Nanobody substitutions against a Novosphingobium ABM domain

A tryptophan on a β-strand was the only aromatic residue in the contacted site of the target, an ABM domain-containing protein from Novosphingobium. The site also took in a helix bearing both charged and very small side chains, and a strand with backbone groups open to hydrogen bonding. Nothing was assayed, and every structure and effect on binding was a model's prediction.

Target sequence: MERVTLWGWIDFEGRDAADVVRGGAQFILPTYEERGCVHYVWNADPLKPSRVWVFEEWEDVAALAEHLDGPLYRAMAGYLTEAGMTGAQVDKYKVVAKQPVYDGSGLPQAAFD

Starting nanobody (VHH): QVQLQESGGGLVQAGGSLRLSCAASGFAVRDYDMGWYRQAPGKEREFVAAIFTDGYRIYADSVKGRFTISRDNAKNTVYLQMNSLKPEDTAVYYCAAQIISDSRLVVYWGQGTQVTVSS

Residues were numbered sequentially along each chain, not by an antibody scheme. At the start, the binder's CDR2 lay along the helix, with D54 and Y56 at target R74, F52 at target A77, and I58 over target G78 and T81. From the framework, F47 rested against target T81 and E82, and Y37 hydrogen-bonded to the T81 backbone. In CDR3, Q98 also bonded to target T81, R104 lay against the target's tryptophan, W9, and L105 and V107 paired with the backbone of target A88 and T86. A script chose the substitutions, and each mutant was built on and compared with the best design so far, called the reference.

1. The predicted binding outcome for R104E, with the starting design as the reference, was a loss. The CDR3 arginine had lain against target W9, whereas the glutamate mutant could not be placed on the target with confidence. An indole ring is a good partner for a flat, positive guanidinium group, and a shorter, negative side chain probably suited it poorly. R104 was retained.

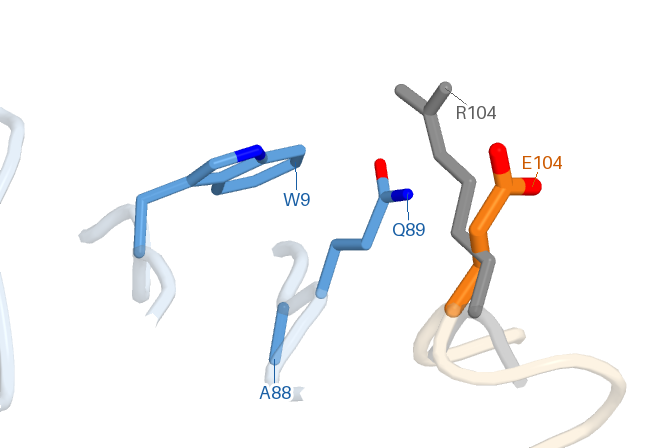
Binder substitution R104E, with the old side chain in gray, the new one in orange, and target W9, A88 and Q89 in blue. The close-ups each come from a single predicted structure, whose polar contacts are dashed; a bond that most other predictions lack is treated as absent in the text.

2. With F52L applied, binding to the target was predicted to be reduced. The CDR2 phenylalanine had rested on A77 of the target helix, and no reliable binding geometry emerged with leucine. Leucine is also hydrophobic, but may have lacked the reach and flat face needed to cover such a small target residue. The reference was unchanged.

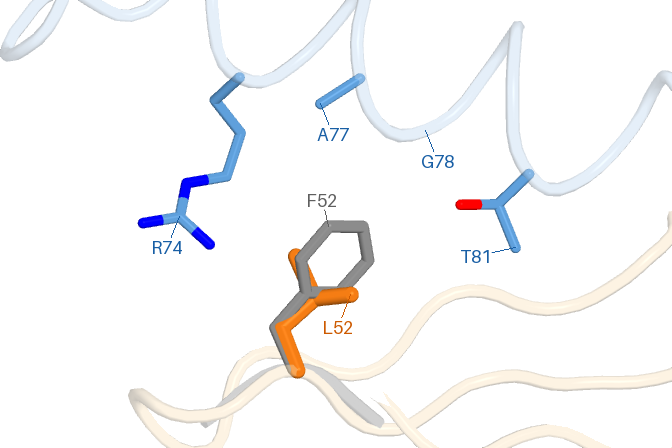
Binder substitution F52L, laid onto the earlier design's pose, with target R74, A77, G78 and T81.

3. S103G was evaluated, and the mutant was computed to bind more strongly than the reference. The CDR3 serine had only grazed target A88, Q89, V90 and D91, and glycine kept faint contact with A88 and Q89. No new contact accounted for the gain, although glycine's backbone freedom might have helped the loop settle beside the target strand. S103G was carried forward.

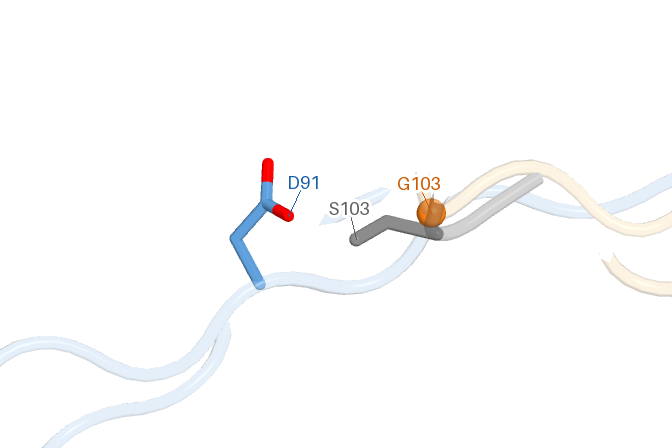
Binder substitution S103G, shown with target D91.

4. In the D54Y mutant, modelled recognition of the target was far poorer than in the reference. The CDR2 aspartate had formed a salt bridge with R74 on the target helix, and the tyrosine version gave no trustworthy complex. Loss of the negative charge opposite the arginine was a likely cause, perhaps compounded by the bulk of the ring. D54 stayed.

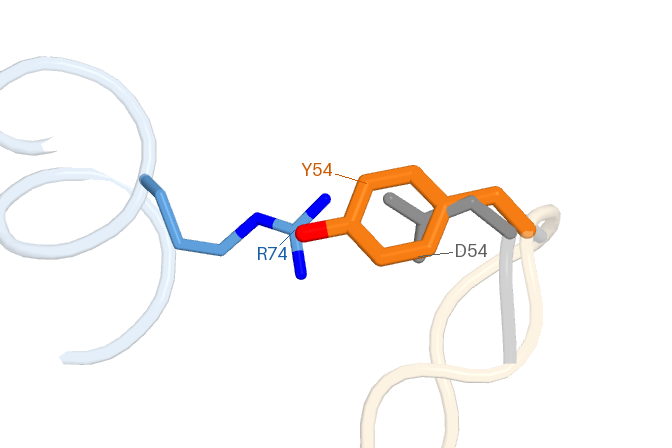
Binder substitution D54Y, superimposed on the earlier design's pose, beside target R74.

5. Note on F52I: predicted binding went down sharply. In the current reference, binder F52 only brushed target A77, G78 and T81, yet with isoleucine the binder's position became uncertain. Such light contacts did not explain the size of the drop. As with leucine, an aliphatic side chain may have been a poor replacement for a ring that shaped CDR2 against the helix. The substitution was dropped.

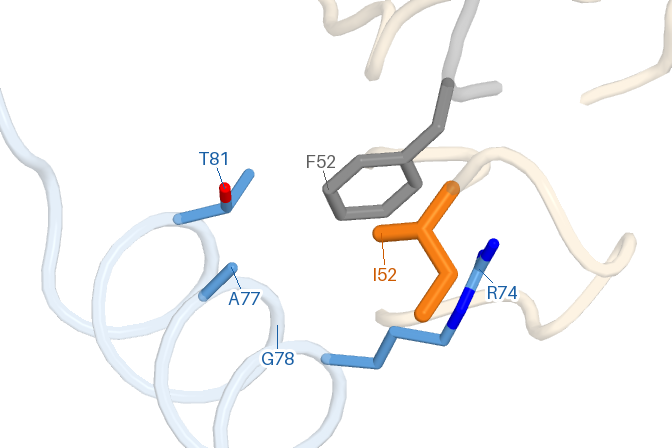
Binder substitution F52I, with target R74, A77, G78 and T81.

6. For G103Q, the computed binding outcome against the reference was a wash. Glycine had made glancing contact with target A88 and Q89, and glutamine only skimmed Q89. A long polar side chain thus appeared to be tolerated at this CDR3 position while adding nothing useful. The reference kept G103.

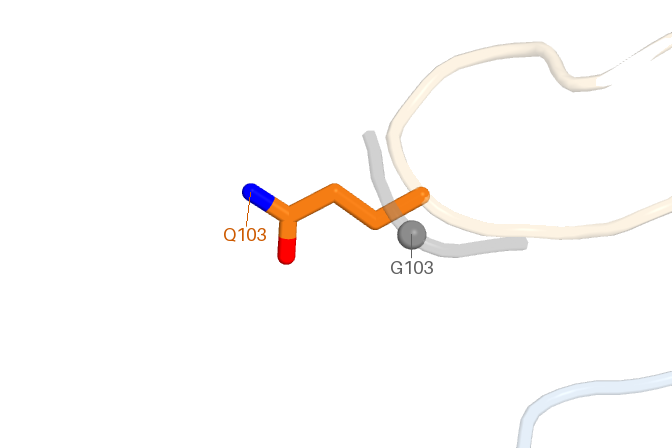
Binder substitution G103Q, with no target residue close enough to be drawn.

7. With G103A applied, binding was expected to be reduced. Glycine's faint contacts with target A88 and Q89 gave way to a complex too uncertain to interpret. Neither crowding nor a strict need for glycine fitted the result, because the larger glutamine had been tolerated. The contacts left the preferences at this position unexplained, and G103 remained.

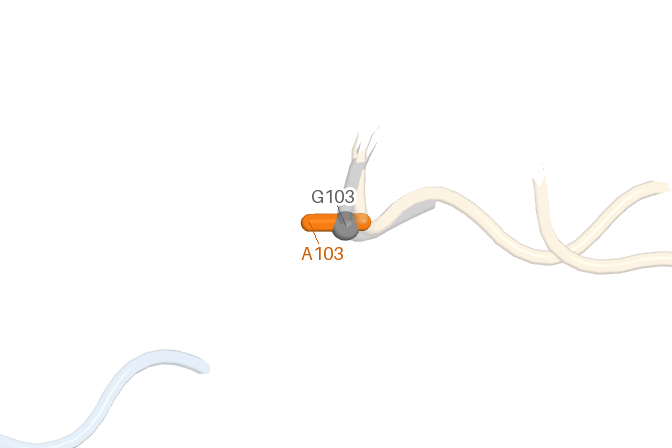
Binder substitution G103A, with no target residue near enough to appear.

8. F52L was evaluated again, now with G103 in place, and the mutant was predicted to bind far more weakly than the reference. The phenylalanine had been in light contact with target A77, G78 and T81, and leucine again yielded no dependable placement. Both aliphatic replacements had now fared poorly, leucine in two backgrounds, which suggested that ring shape mattered beyond hydrophobicity alone. F52 was kept.

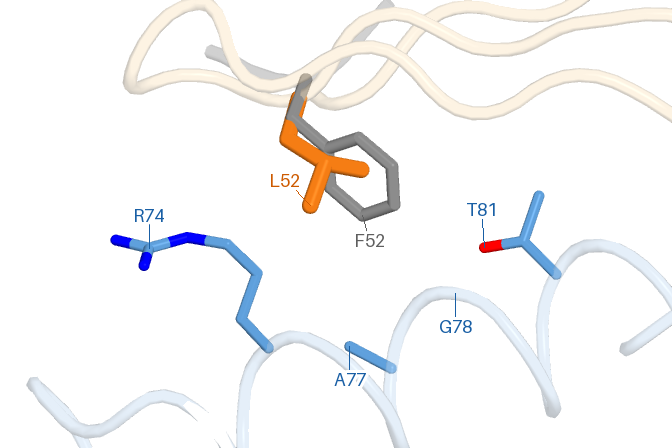
Binder substitution F52L, shown alongside target R74, A77, G78 and T81.

9. In the V107S mutant, predicted recognition of the target was poorer than in the reference. Serine preserved both the backbone hydrogen bond and the packing that this CDR3 valine had made with target T86, and added a hydrogen bond to the backbone of target M85. Elsewhere, however, binder Q98 lost its bond to target T81. That loss may have offset the new bond, and β-branched valine is also better suited than serine to the extended backbone needed for strand pairing. V107 was retained.

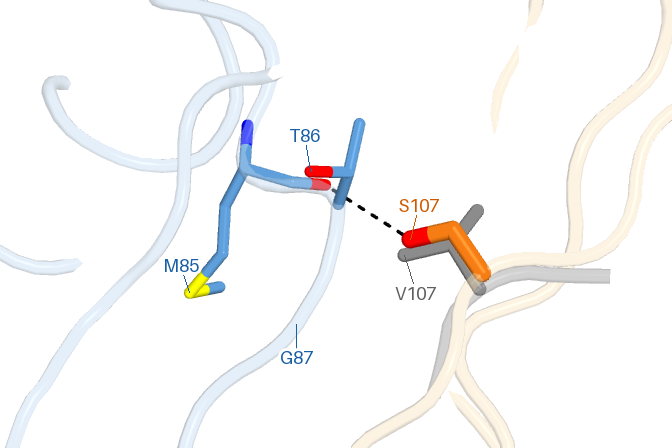
Binder substitution V107S, with target M85, T86 and G87.

10. Note on D54N: modelled binding fell steeply. The salt bridge to target R74 was no longer possible, and the mutant found no well-defined position on the target. Asparagine is nearly the same size and shape as aspartate but is neutral. Together with D54Y, this pointed to charge as the property that mattered at binder position 54. The reference stood.

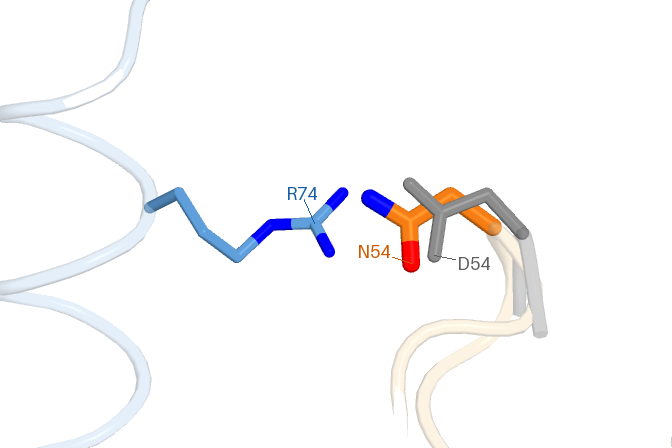
Binder substitution D54N, overlaid on the earlier design's pose, with target R74.

11. Relative to the reference, the predicted binding outcome for Y32N was a gain. Neither tyrosine nor asparagine at this CDR1 position made steady contact with the target. The changes appeared elsewhere, as binder I58 came to rest against target E82 and binder R104 formed a hydrogen bond with target Q89. The effect was presumably indirect, with the smaller residue perhaps letting the neighbouring loops shift. Y32N joined S103G in the reference.

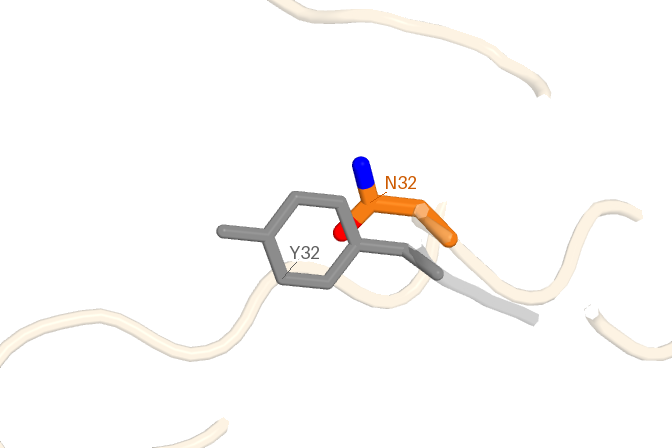
Binder substitution Y32N, with no target residue within drawing distance.

12. With R104P applied, computed binding to the target was greatly reduced. The arginine had both lain against target W9 and bonded to target Q89, and no credible complex was obtained with proline. Like glutamate, proline lacks the long cationic side chain. It also restricts the backbone, which may have disturbed the strand pairing of the adjacent binder residue, L105. R104 stayed.

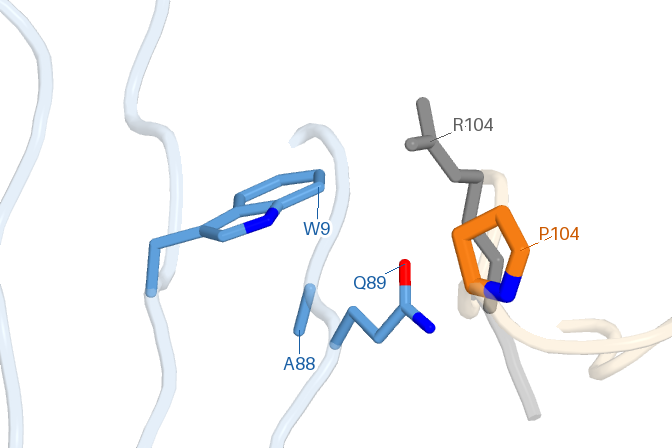
Binder substitution R104P, with target W9, A88 and Q89.

13. V106N was evaluated, and the mutant was predicted to bind about as strongly as the reference. Valine and asparagine alike only grazed target T86 from this CDR3 position. Binder F52 gained packing against target G78, while binder I58 lost its contact with target E82 and binder R104 its bond to target Q89. Side chains alternate direction along a strand, so this one plausibly pointed away from the surface met by its two neighbours. The substitution was not carried forward.

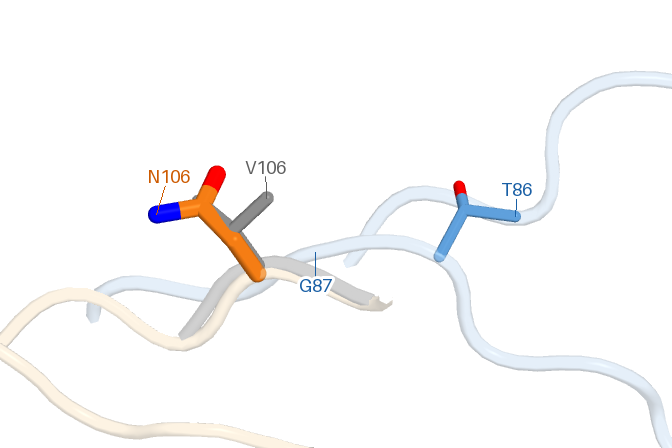
Binder substitution V106N, beside target T86 and G87.

14. In the Y56W mutant, modelled recognition of the target was improved over the reference. The CDR2 tyrosine had leaned on target R74, and tryptophan held that contact while extending to target G78, one helical turn along. Glycine leaves a helix surface exposed, and the broader indole probably covered it better. Meanwhile, binder R104 exchanged its hydrogen bond to target Q89 for a packing contact. Y56W entered the reference.

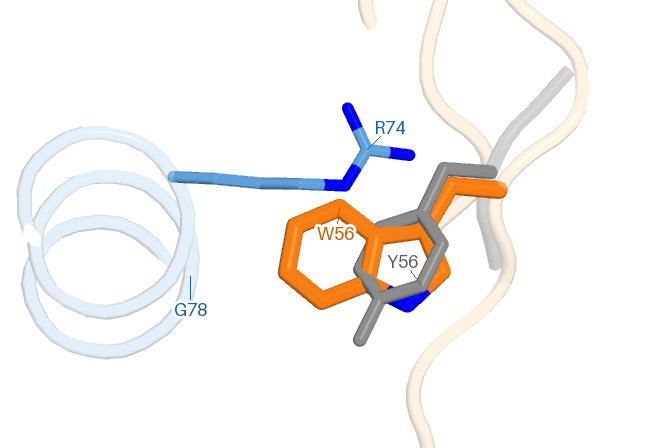
Binder substitution Y56W, with target R74 and G78.

15. Note on D102G: predicted binding stayed about level. Neither residue made lasting contact with the target from this part of CDR3. Unlike binder D54, this aspartate had no steady partner across the interface, which probably explained why its charge was dispensable. The reference kept D102.

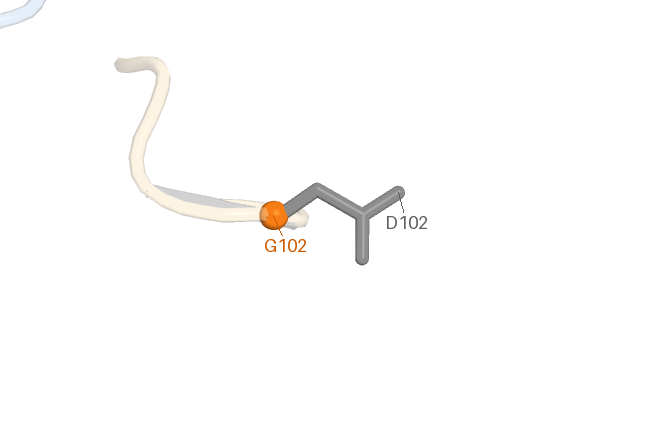
Binder substitution D102G, with no target residue close enough to show.

16. The computed binding outcome for L105Y, set against the reference, was a large loss. The CDR3 leucine had nestled against target M85, G87 and A88 while its backbone hydrogen-bonded to that of A88. The tyrosine mutant could not be positioned reliably. Its longer, rigid side chain may not have fitted there without pulling the paired backbones apart. L105 was retained.

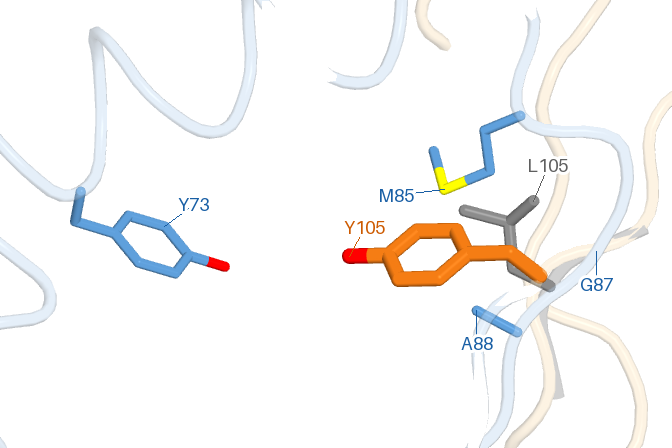
Binder substitution L105Y, laid onto the earlier design's pose, with target Y73, M85, G87 and A88.

The best design overall was Y32N/Y56W/S103G. It was predicted to bind far better than the starting nanobody, and its interface was modelled with moderate confidence.

Final nanobody: QVQLQESGGGLVQAGGSLRLSCAASGFAVRDNDMGWYRQAPGKEREFVAAIFTDGWRIYADSVKGRFTISRDNAKNTVYLQMNSLKPEDTAVYYCAAQIISDGRLVVYWGQGTQVTVSS

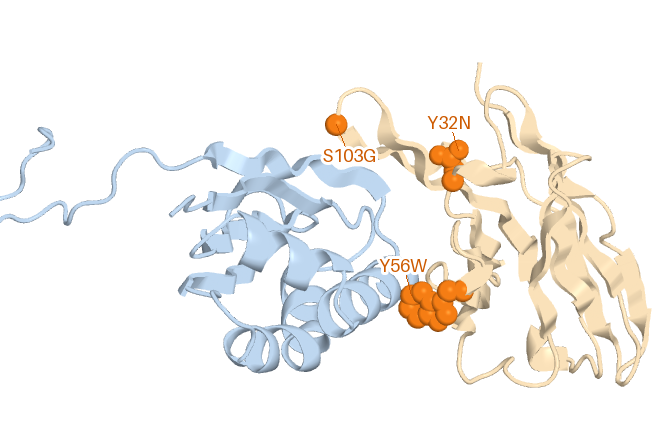
The whole final complex, with the target in pale blue, the binder in pale orange, and the side chains that differ from the start as orange spheres.

Overall, the predictions favored a binder that engaged both the target's helix and its exposed strand. On the helix, they favored a negative side chain at binder position 54 opposite target R74, a broad tryptophan ring at 56 spanning target R74 and G78, and phenylalanine at 52, despite its light contacts. Binder Y37, F47, I58 and Q98 supplied hydrogen bonds and packing around target T81, though none of them was varied.

Along the strand, the predictions favored arginine at binder position 104 against target W9 and Q89, with leucine at 105 and valine at 107 adding nonpolar packing to the backbone pairing with target A88 and T86. Binder N32 and G103 were favored for less evident reasons, and glutamine served about as well at 103. Binder positions 102 and 106 tolerated the one substitution tried at each. The changes to avoid, by these predictions, were a neutral residue at 54, leucine or isoleucine at 52, alanine at 103, glutamate or proline at 104, tyrosine at 105, and serine at 107, even though that serine offered a new hydrogen bond.